# Editing an antibody Fv against Lysinibacillus MurR

A hydrophobic valine, set on a helix among polar neighbours and touched by both antibody chains, marks this site on MurR, an HTH-type transcriptional regulator from Lysinibacillus. All structures and binding effects described here come from computation, not from experiment.

Target sequence: MNLLDRMRDQFHSFTEKEQVIASYIIQRTSIQNENITVLAKELNTSPATITRFCKKVGCKSFIEMKMELERGAAIHKSLNNQRT

Starting design: VH: EVQLQESGPSLVKPSQTLSLTCSVTGDSASNNALSWIRKFPGNKLEYMGYITRNGKTDYHPSLKSRISITRDTSKNQHYLQLSSVTTEDTATYYCANVIQSYWGEGTLVTVSA VL: DIVLTQSPATLSVTPGDSVSLSCRASQSVYSNLHWYQQKSHESPRLLIKYASTLQSGIPSRFSGSGSGTDFTLSINSVETEDFGMYFCQQDEVDPFTFGGGTKLEIK

The predicted pose of the binder on its target:
Amino acid sequence: MNLLDRMRDQFHSFTEKEQVIASYIIQRTSIQNENITVLAKELNTSPATITRFCKKVGCKSFIEMKMELERGAAIHKSLNNQRT
Amino acid sequence: EVQLQESGPSLVKPSQTLSLTCSVTGDSASNNALSWIRKFPGNKLEYMGYITRNGKTDYHPSLKSRISITRDTSKNQHYLQLSSVTTEDTATYYCANVIQSYWGEGTLVTVSA
Amino acid sequence: DIVLTQSPATLSVTPGDSVSLSCRASQSVYSNLHWYQQKSHESPRLLIKYASTLQSGIPSRFSGSGSGTDFTLSINSVETEDFGMYFCQQDEVDPFTFGGGTKLEIK
């Protein structure tokens, strides 16, 4: 189960702030250009809160979350090419 | 591909307001937070501040009383205003995305009587 | 403000030498430390992001290491195109800050 599927499965158990973070990530094509401090300011939260959310969904850090989402996107493209 | 280009006057008199424009072209221009950075004579860099995609700003504390970073999303432009300039504000000014993977070409602004 | 102290201020080398540049932060920035190169009359170029991740398009002779407060940029076998200024930058804590730079110059 990829990271986005884990977020969707857990969504209703997230707090309101966690749901804001999760929704932002789910709606984006990529977060590679995101800085945690700038994102925290944009979402009216803190870098610590974003880090805790990353850990809650199984990532060690925001940097690891970005890498895992990038790997999942590459796998998704590969699986789509195989469906034809 | 995202491209950034600074424009504005190259000479400003002391006590005036320095005003620069960053023009953004490419698919991701309006979806990225943008920062302003300057390089002083002597090769020192200062991160002046940034503006988020929803218009929130953060400024370097030493500049907070005289800096304004704004944008016009319909024109794909960002703006820097620095009031009450002195010769110490002479620098090359850059706009960049907040992870600094894209930089403008930079524009030299000289503050001189 | 987090102060980033770069050393040495100037490093004189011959092409082919391998070098290491230091950046030390006044408090932990975890891995939110990035390295830039700036040659004369050019804009800065991102080399290394998050202490150790090589930016796309940057030669593999560049590498970064460290976390917390002590960081190193390494260049294996310096080429003539590598001469110029090198800056570290942190984006963990507002205000974001740059180091004072290291000038890499030909001996």

Numbering is sequential along each chain and follows no antibody scheme. Binder residues are labelled VH or VL, and unlabelled residues belong to MurR.

The valine is Val38. In the starting complex, CDR-H2 meets Lys41 and Glu42 on the same helix, CDR-H3 reaches the loop residue Asn33, CDR-L3 contacts Asn35 and Thr37, and CDR-L2 touches Ile63 and Lys66. Each mutant is built from and compared with the incumbent, the best design so far.

## 1. VH N54S

VH Asn54, in CDR-H2, lies against Glu42 and hydrogen-bonds to its backbone. For the N54S variant, predicted binding improves, and it becomes the incumbent.

The serine hydrogen-bonds to Glu42 through both backbone and side chain. VH Thr52 and VH Lys56 also gain bonds to Glu42, although VH Arg53 loses its salt bridge there. A smaller residue probably lets the loop settle better around the glutamate.

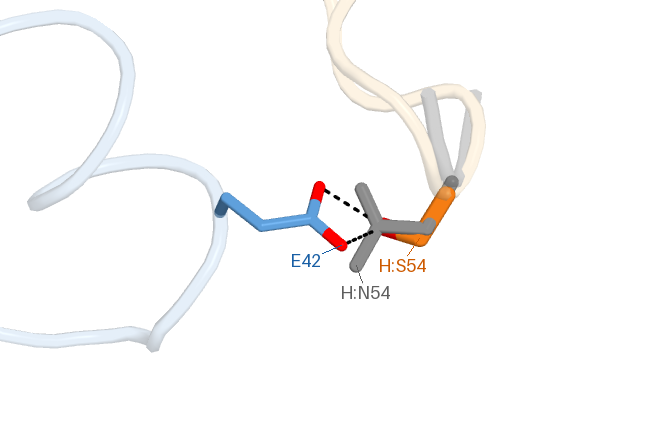
VH N54S beside Glu42, with the old side chain in gray, the new one in orange and target residues in blue. These views use one predicted model apiece and draw its polar contacts as dashes; some don't hold up in repeat predictions, and the text doesn't count them.

## 2. VH I99L

VH Ile99, in CDR-H3, rests against Asn33. For I99L, the model expects binding to fall, so isoleucine stays.

Leucine keeps the Asn33 contact, while VL Phe96 loses touch with Asn35. Moving the side-chain branch may disturb neighbouring packing, but the contacts offer no firm explanation.

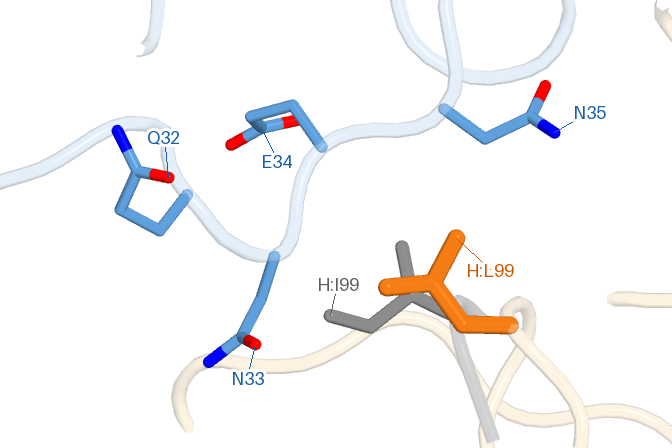
VH I99L with Gln32, Asn33, Glu34 and Asn35.

## 3. VH V98P and VL F96L

VH Val98 in CDR-H3 touches Val38, and VL Phe96 in CDR-L3 covers Asn35, Thr37 and Val38. With V98P and F96L in place, the binder is predicted to underperform the incumbent by a wide margin, and both are dropped.

The complex cannot be placed reliably, so the new contacts are unknown. Proline may distort CDR-H3 and leucine may leave Val38 poorly covered, but their effects cannot be separated.

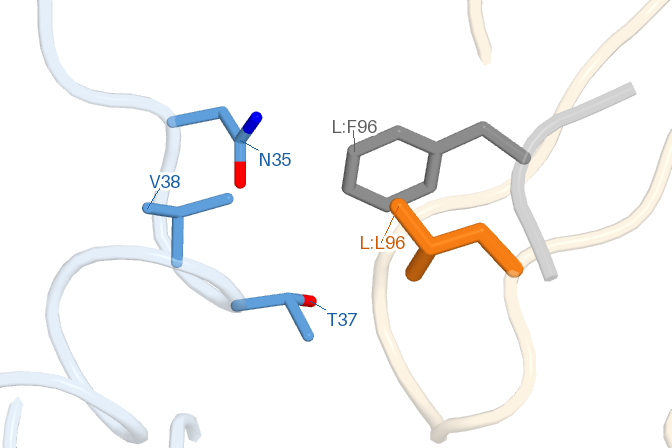
VL F96L with Asn35, Thr37 and Val38.

## 4. VH S54Y

VH Ser54 hydrogen-bonds to Glu42. In the modelled complex, the S54Y variant binds less favorably than the incumbent and is set aside.

Tyrosine lies against Tyr24 and Glu42 and keeps the backbone bond, but the side-chain bond disappears, as does the contact of VL Phe96 with Asn35. The ring probably costs more in crowding than it returns in packing.

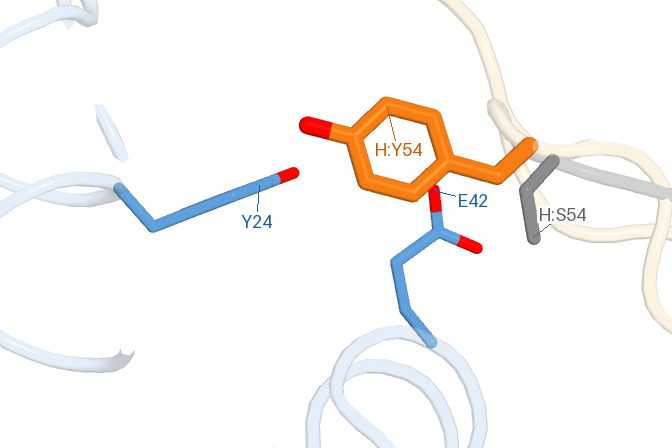
VH S54Y with Tyr24 and Glu42.

## 5. VH A33P and VH I99E

VH Ala33, in CDR-H1, only grazes Val38, while VH Ile99 contacts Asn33. Engineered into the incumbent, A33P and I99E tighten predicted binding, and both are carried forward.

The proline sits against Val38. The glutamate extends along Asn33, Glu34 and Asn35, hydrogen-bonds to Asn35 and forms a salt bridge with Lys66. Better nonpolar cover for Val38 is a plausible contributor, but this mutant cannot assign credit to either edit.

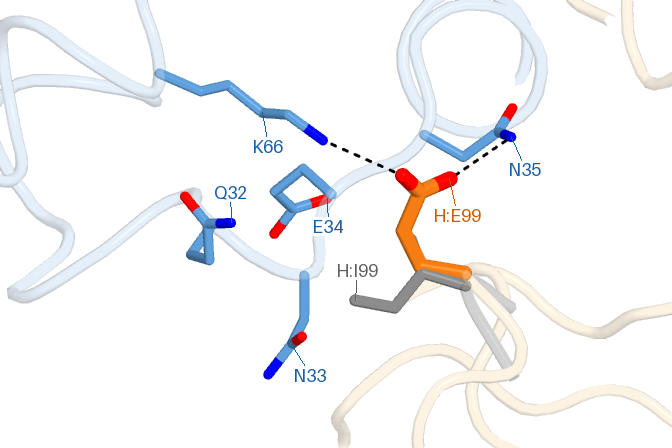
VH I99E with Gln32, Asn33, Glu34, Asn35 and Lys66.

## 6. VL E92Y

VL Glu92, in CDR-L3, makes only marginal contact with Thr37. For the E92Y variant, computed binding improves, making it the new incumbent.

Tyrosine lies against Ile36 and Pro47, and its backbone hydrogen-bonds to Thr37. VL Asp91 gains a backbone bond to Asn35, and VH Lys56 bonds to Asn44. An aromatic ring likely suits this nonpolar patch better than a carboxylate, which is costly to strip of water.

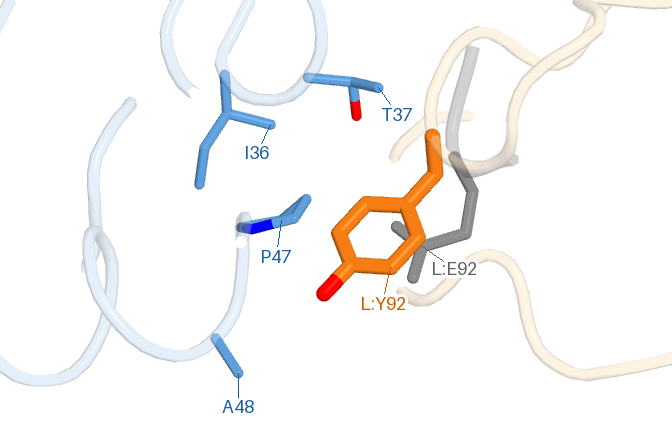
VL E92Y with Ile36, Thr37, Pro47 and Ala48.

## 7. VH Q100R

VH Gln100, in CDR-H3, has no persistent contact with MurR. For Q100R, the model expects binding to hold, and the incumbent remains.

Arginine reaches Asn33, but a flexible side chain touching the rim of the site probably contributes little.

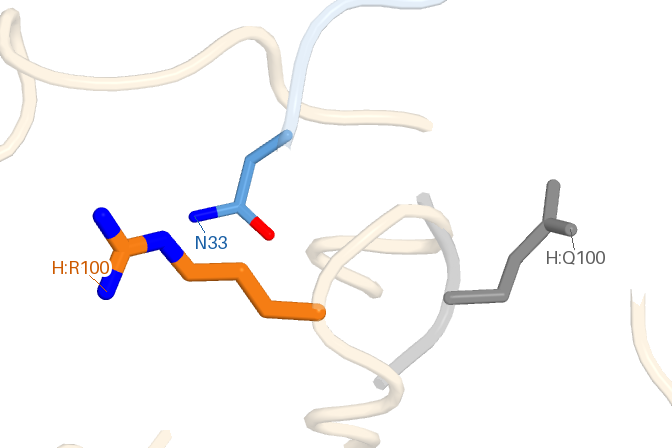
VH Q100R near Asn33, with the old binder laid onto the new pose.

## 8. VH D58W

VH Asp58, in CDR-H2, lies against Lys41 and forms a salt bridge with it. With D58W in place, the binder is predicted to underperform the incumbent, so aspartate stays.

Tryptophan scarcely reaches Lys41. VH Lys56 loses its bond to the Lys41 backbone, and CDR-L3 loses contacts with Asn35 and Ile36. The lysine seems to prefer a compact, oppositely charged partner to a bulky ring.

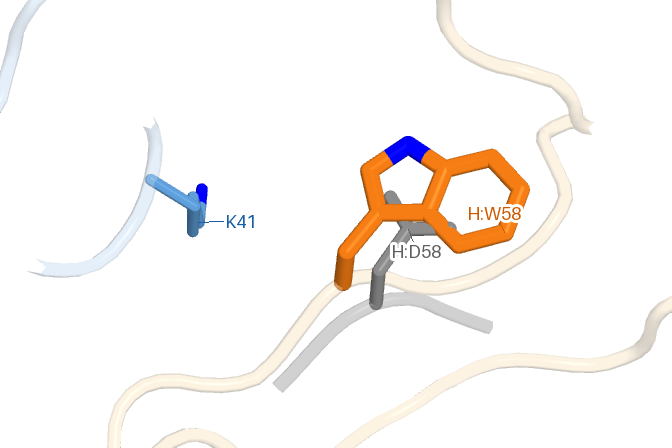
VH D58W with Lys41.

## 9. VL V93R and VL F96M

In CDR-L3, VL Val93 brushes Thr37, and VL Phe96 covers Asn35, Thr37 and Val38. In the modelled complex, the variant with V93R and F96M binds far less favorably than the incumbent and is discarded.

Arginine remains marginal at Thr37, and methionine only skims the residues that the ring covered. VH Val98 loses Val38, and VH Lys56 loses bonds to Lys41 and Asn44. New bonds to Gln32 and Asn33 do not compensate. As in mutant 3, removal of the ring is a likely cause, though a second edit again prevents a firm assignment.

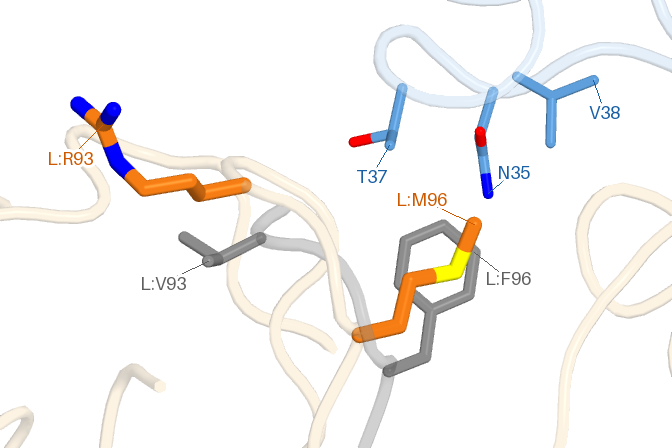
VL F96M and VL V93R with Asn35, Thr37 and Val38.

## 10. VH N32F and VH Q100R

VH Asn32, in CDR-H1, grazes Arg28, and VH Gln100 makes no lasting contact. Engineered into the incumbent, N32F and Q100R leave predicted binding about the same, and neither is kept.

Both new side chains meet Asn33, the arginine with a hydrogen bond. Meanwhile VH Thr52 loses Val38 and VH Lys56 loses Asn44, so gains at the target loop may be offset elsewhere.

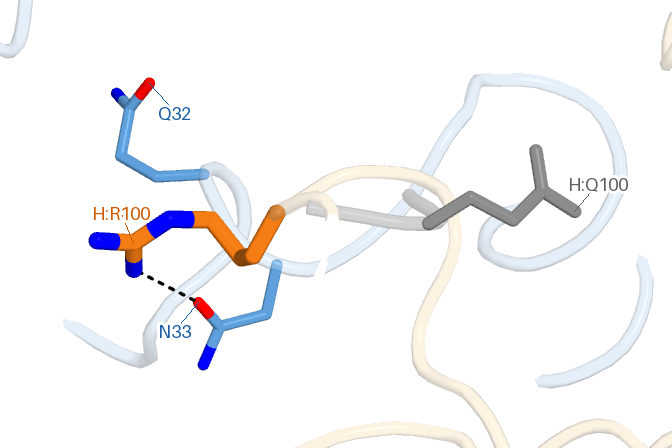
VH Q100R near Gln32 and Asn33, with the old binder laid onto the new pose.

## 11. VH N32F

Here only VH Asn32, with its faint contact to Arg28, is replaced. For the N32F variant, predicted binding persists essentially unchanged, and the incumbent stands.

Phenylalanine again meets Asn33, while VH Thr52 loses packing against Glu42. A polar loop residue probably offers the ring little hydrophobic reward.

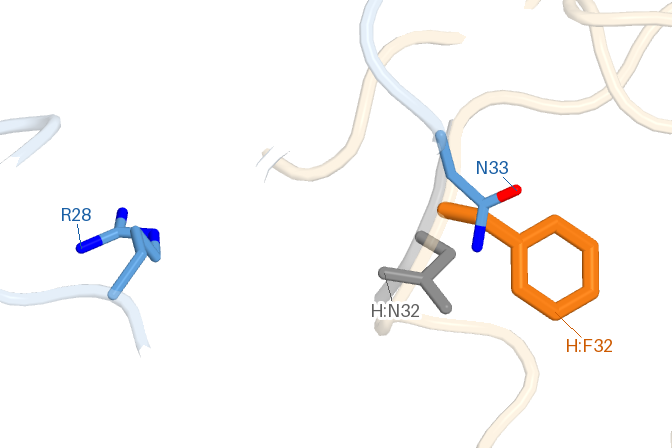
VH N32F with Arg28 and Asn33.

## 12. VH S54E

VH Ser54 bonds to Glu42 through its backbone and hydroxyl. For S54E, the model expects binding to fall, so serine stays.

The new glutamate keeps the backbone bond and forms a salt bridge with Arg28, but it brings negative charge close to Glu42. Repulsion and added bulk probably outweigh the new ion pair.

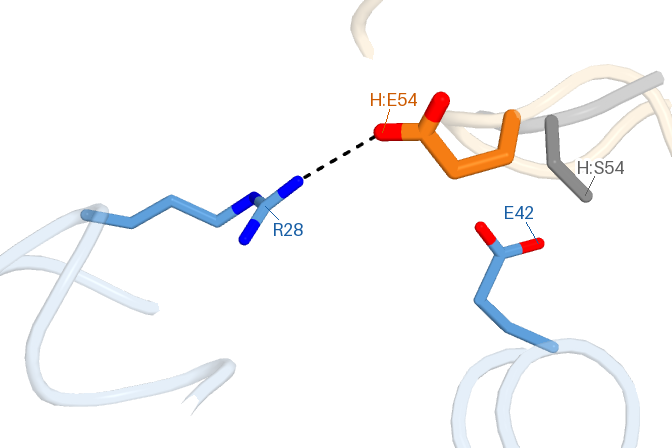
VH S54E with Arg28 and Glu42.

## 13. VL N32Y

VL Asn32, in CDR-L1, lightly touches Asn35 and Ile36. With N32Y in place, the binder is predicted to roughly match the incumbent, which is retained.

Tyrosine settles against Ile36 and Ile63. The pairing looks chemically suitable, and the contacts do not explain why it brings no gain.

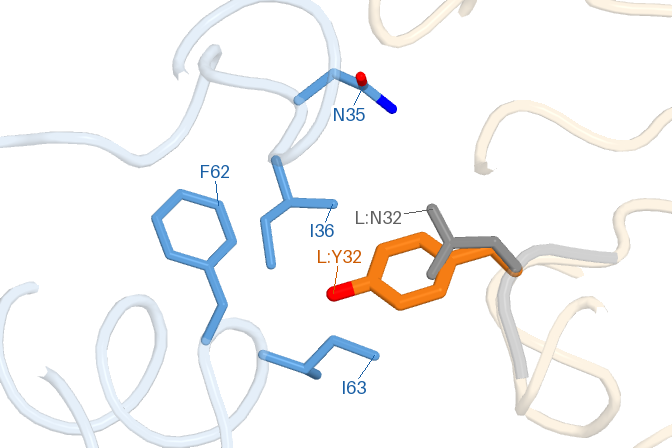
VL N32Y with Asn35, Ile36, Phe62 and Ile63.

## 14. VH L34W and VH Q100R

Neither VH Leu34 in CDR-H1 nor VH Gln100 holds a contact with MurR. In the modelled complex, the variant with L34W and Q100R binds about as favorably as the incumbent and is not adopted.

Both replacements stay out of steady contact, which likely accounts for the neutral result. A new bond from VH Asn32 to Asn33 makes no evident difference.

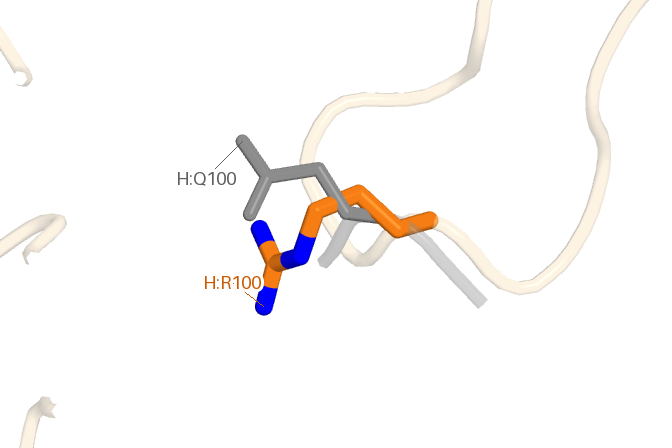
VH Q100R, with no target residue close enough to be drawn.

## 15. VH E99T

VH Glu99 lies along Asn33, Glu34 and Asn35 and pairs with Lys66. Engineered into the incumbent, E99T roughly preserves predicted binding, and glutamate is kept.

Threonine contacts only Asn33, so the salt bridge appears dispensable. This hints that VH A33P mattered in mutant 5, although that edit is never tested alone.

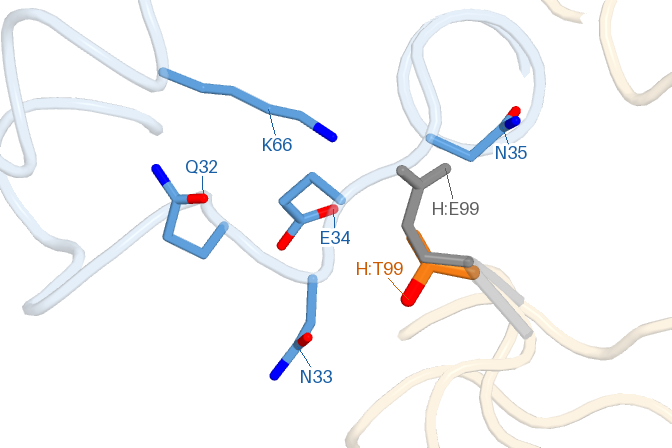
VH E99T with Gln32, Asn33, Glu34, Asn35 and Lys66.

## 16. VH S54G

VH Ser54 offers Glu42 both backbone and side-chain hydrogen bonds. For the S54G variant, computed binding is about unchanged, and the incumbent remains.

Glycine keeps only the backbone bond. Since asparagine, tyrosine and glutamate all fare worse than serine, small size seems to matter more here than the hydroxyl.

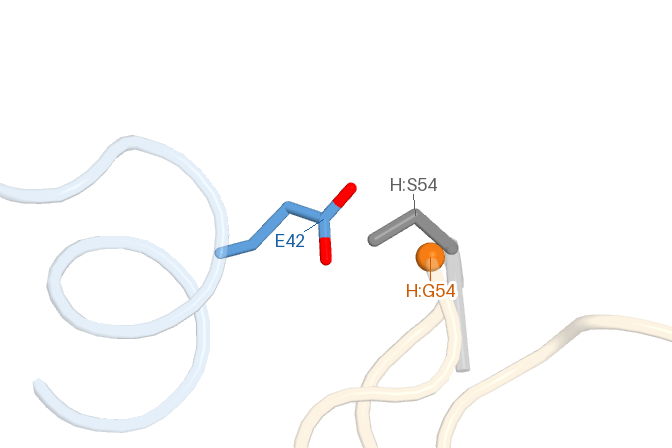
VH S54G with Glu42.

## The final design

The best design is mutant 6, carrying VH A33P, VH N54S, VH I99E and VL E92Y. Its predicted binding is far better than that of the starting design, and its interface is modelled with confidence.

Final sequence: VH: EVQLQESGPSLVKPSQTLSLTCSVTGDSASNNPLSWIRKFPGNKLEYMGYITRSGKTDYHPSLKSRISITRDTSKNQHYLQLSSVTTEDTATYYCANVEQSYWGEGTLVTVSA VL: DIVLTQSPATLSVTPGDSVSLSCRASQSVYSNLHWYQQKSHESPRLLIKYASTLQSGIPSRFSGSGSGTDFTLSINSVETEDFGMYFCQQDYVDPFTFGGGTKLEIK

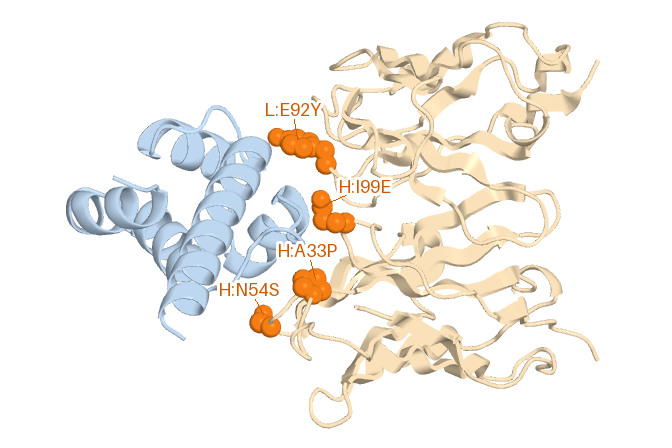
The whole final complex, with MurR in pale blue, the binder in pale orange and side chains that differ from the start as orange spheres.

## What MurR wants from a binder

The predictions favor nonpolar cover for Val38, supplied by VH Pro33, VH Tyr50, VH Val98 and VL Phe96. Both double mutants that replace VL Phe96 fare far worse, so that ring is best kept. The neighbouring patch of Ile36 and Pro47 favors an aromatic residue at VL position 92.

On the polar side, the predictions favor aspartate at VH position 58 opposite Lys41, and serine or glycine at VH position 54, with its backbone bonded to Glu42. Bulk is best avoided at both positions, as is negative charge beside Glu42.

VH position 99 accepts glutamate or threonine about equally, while leucine fares worse than the original isoleucine. Extra contacts with Asn33 from VH positions 32 and 100, or with Ile36 and Ile63 from VL position 32, bring no predicted gain.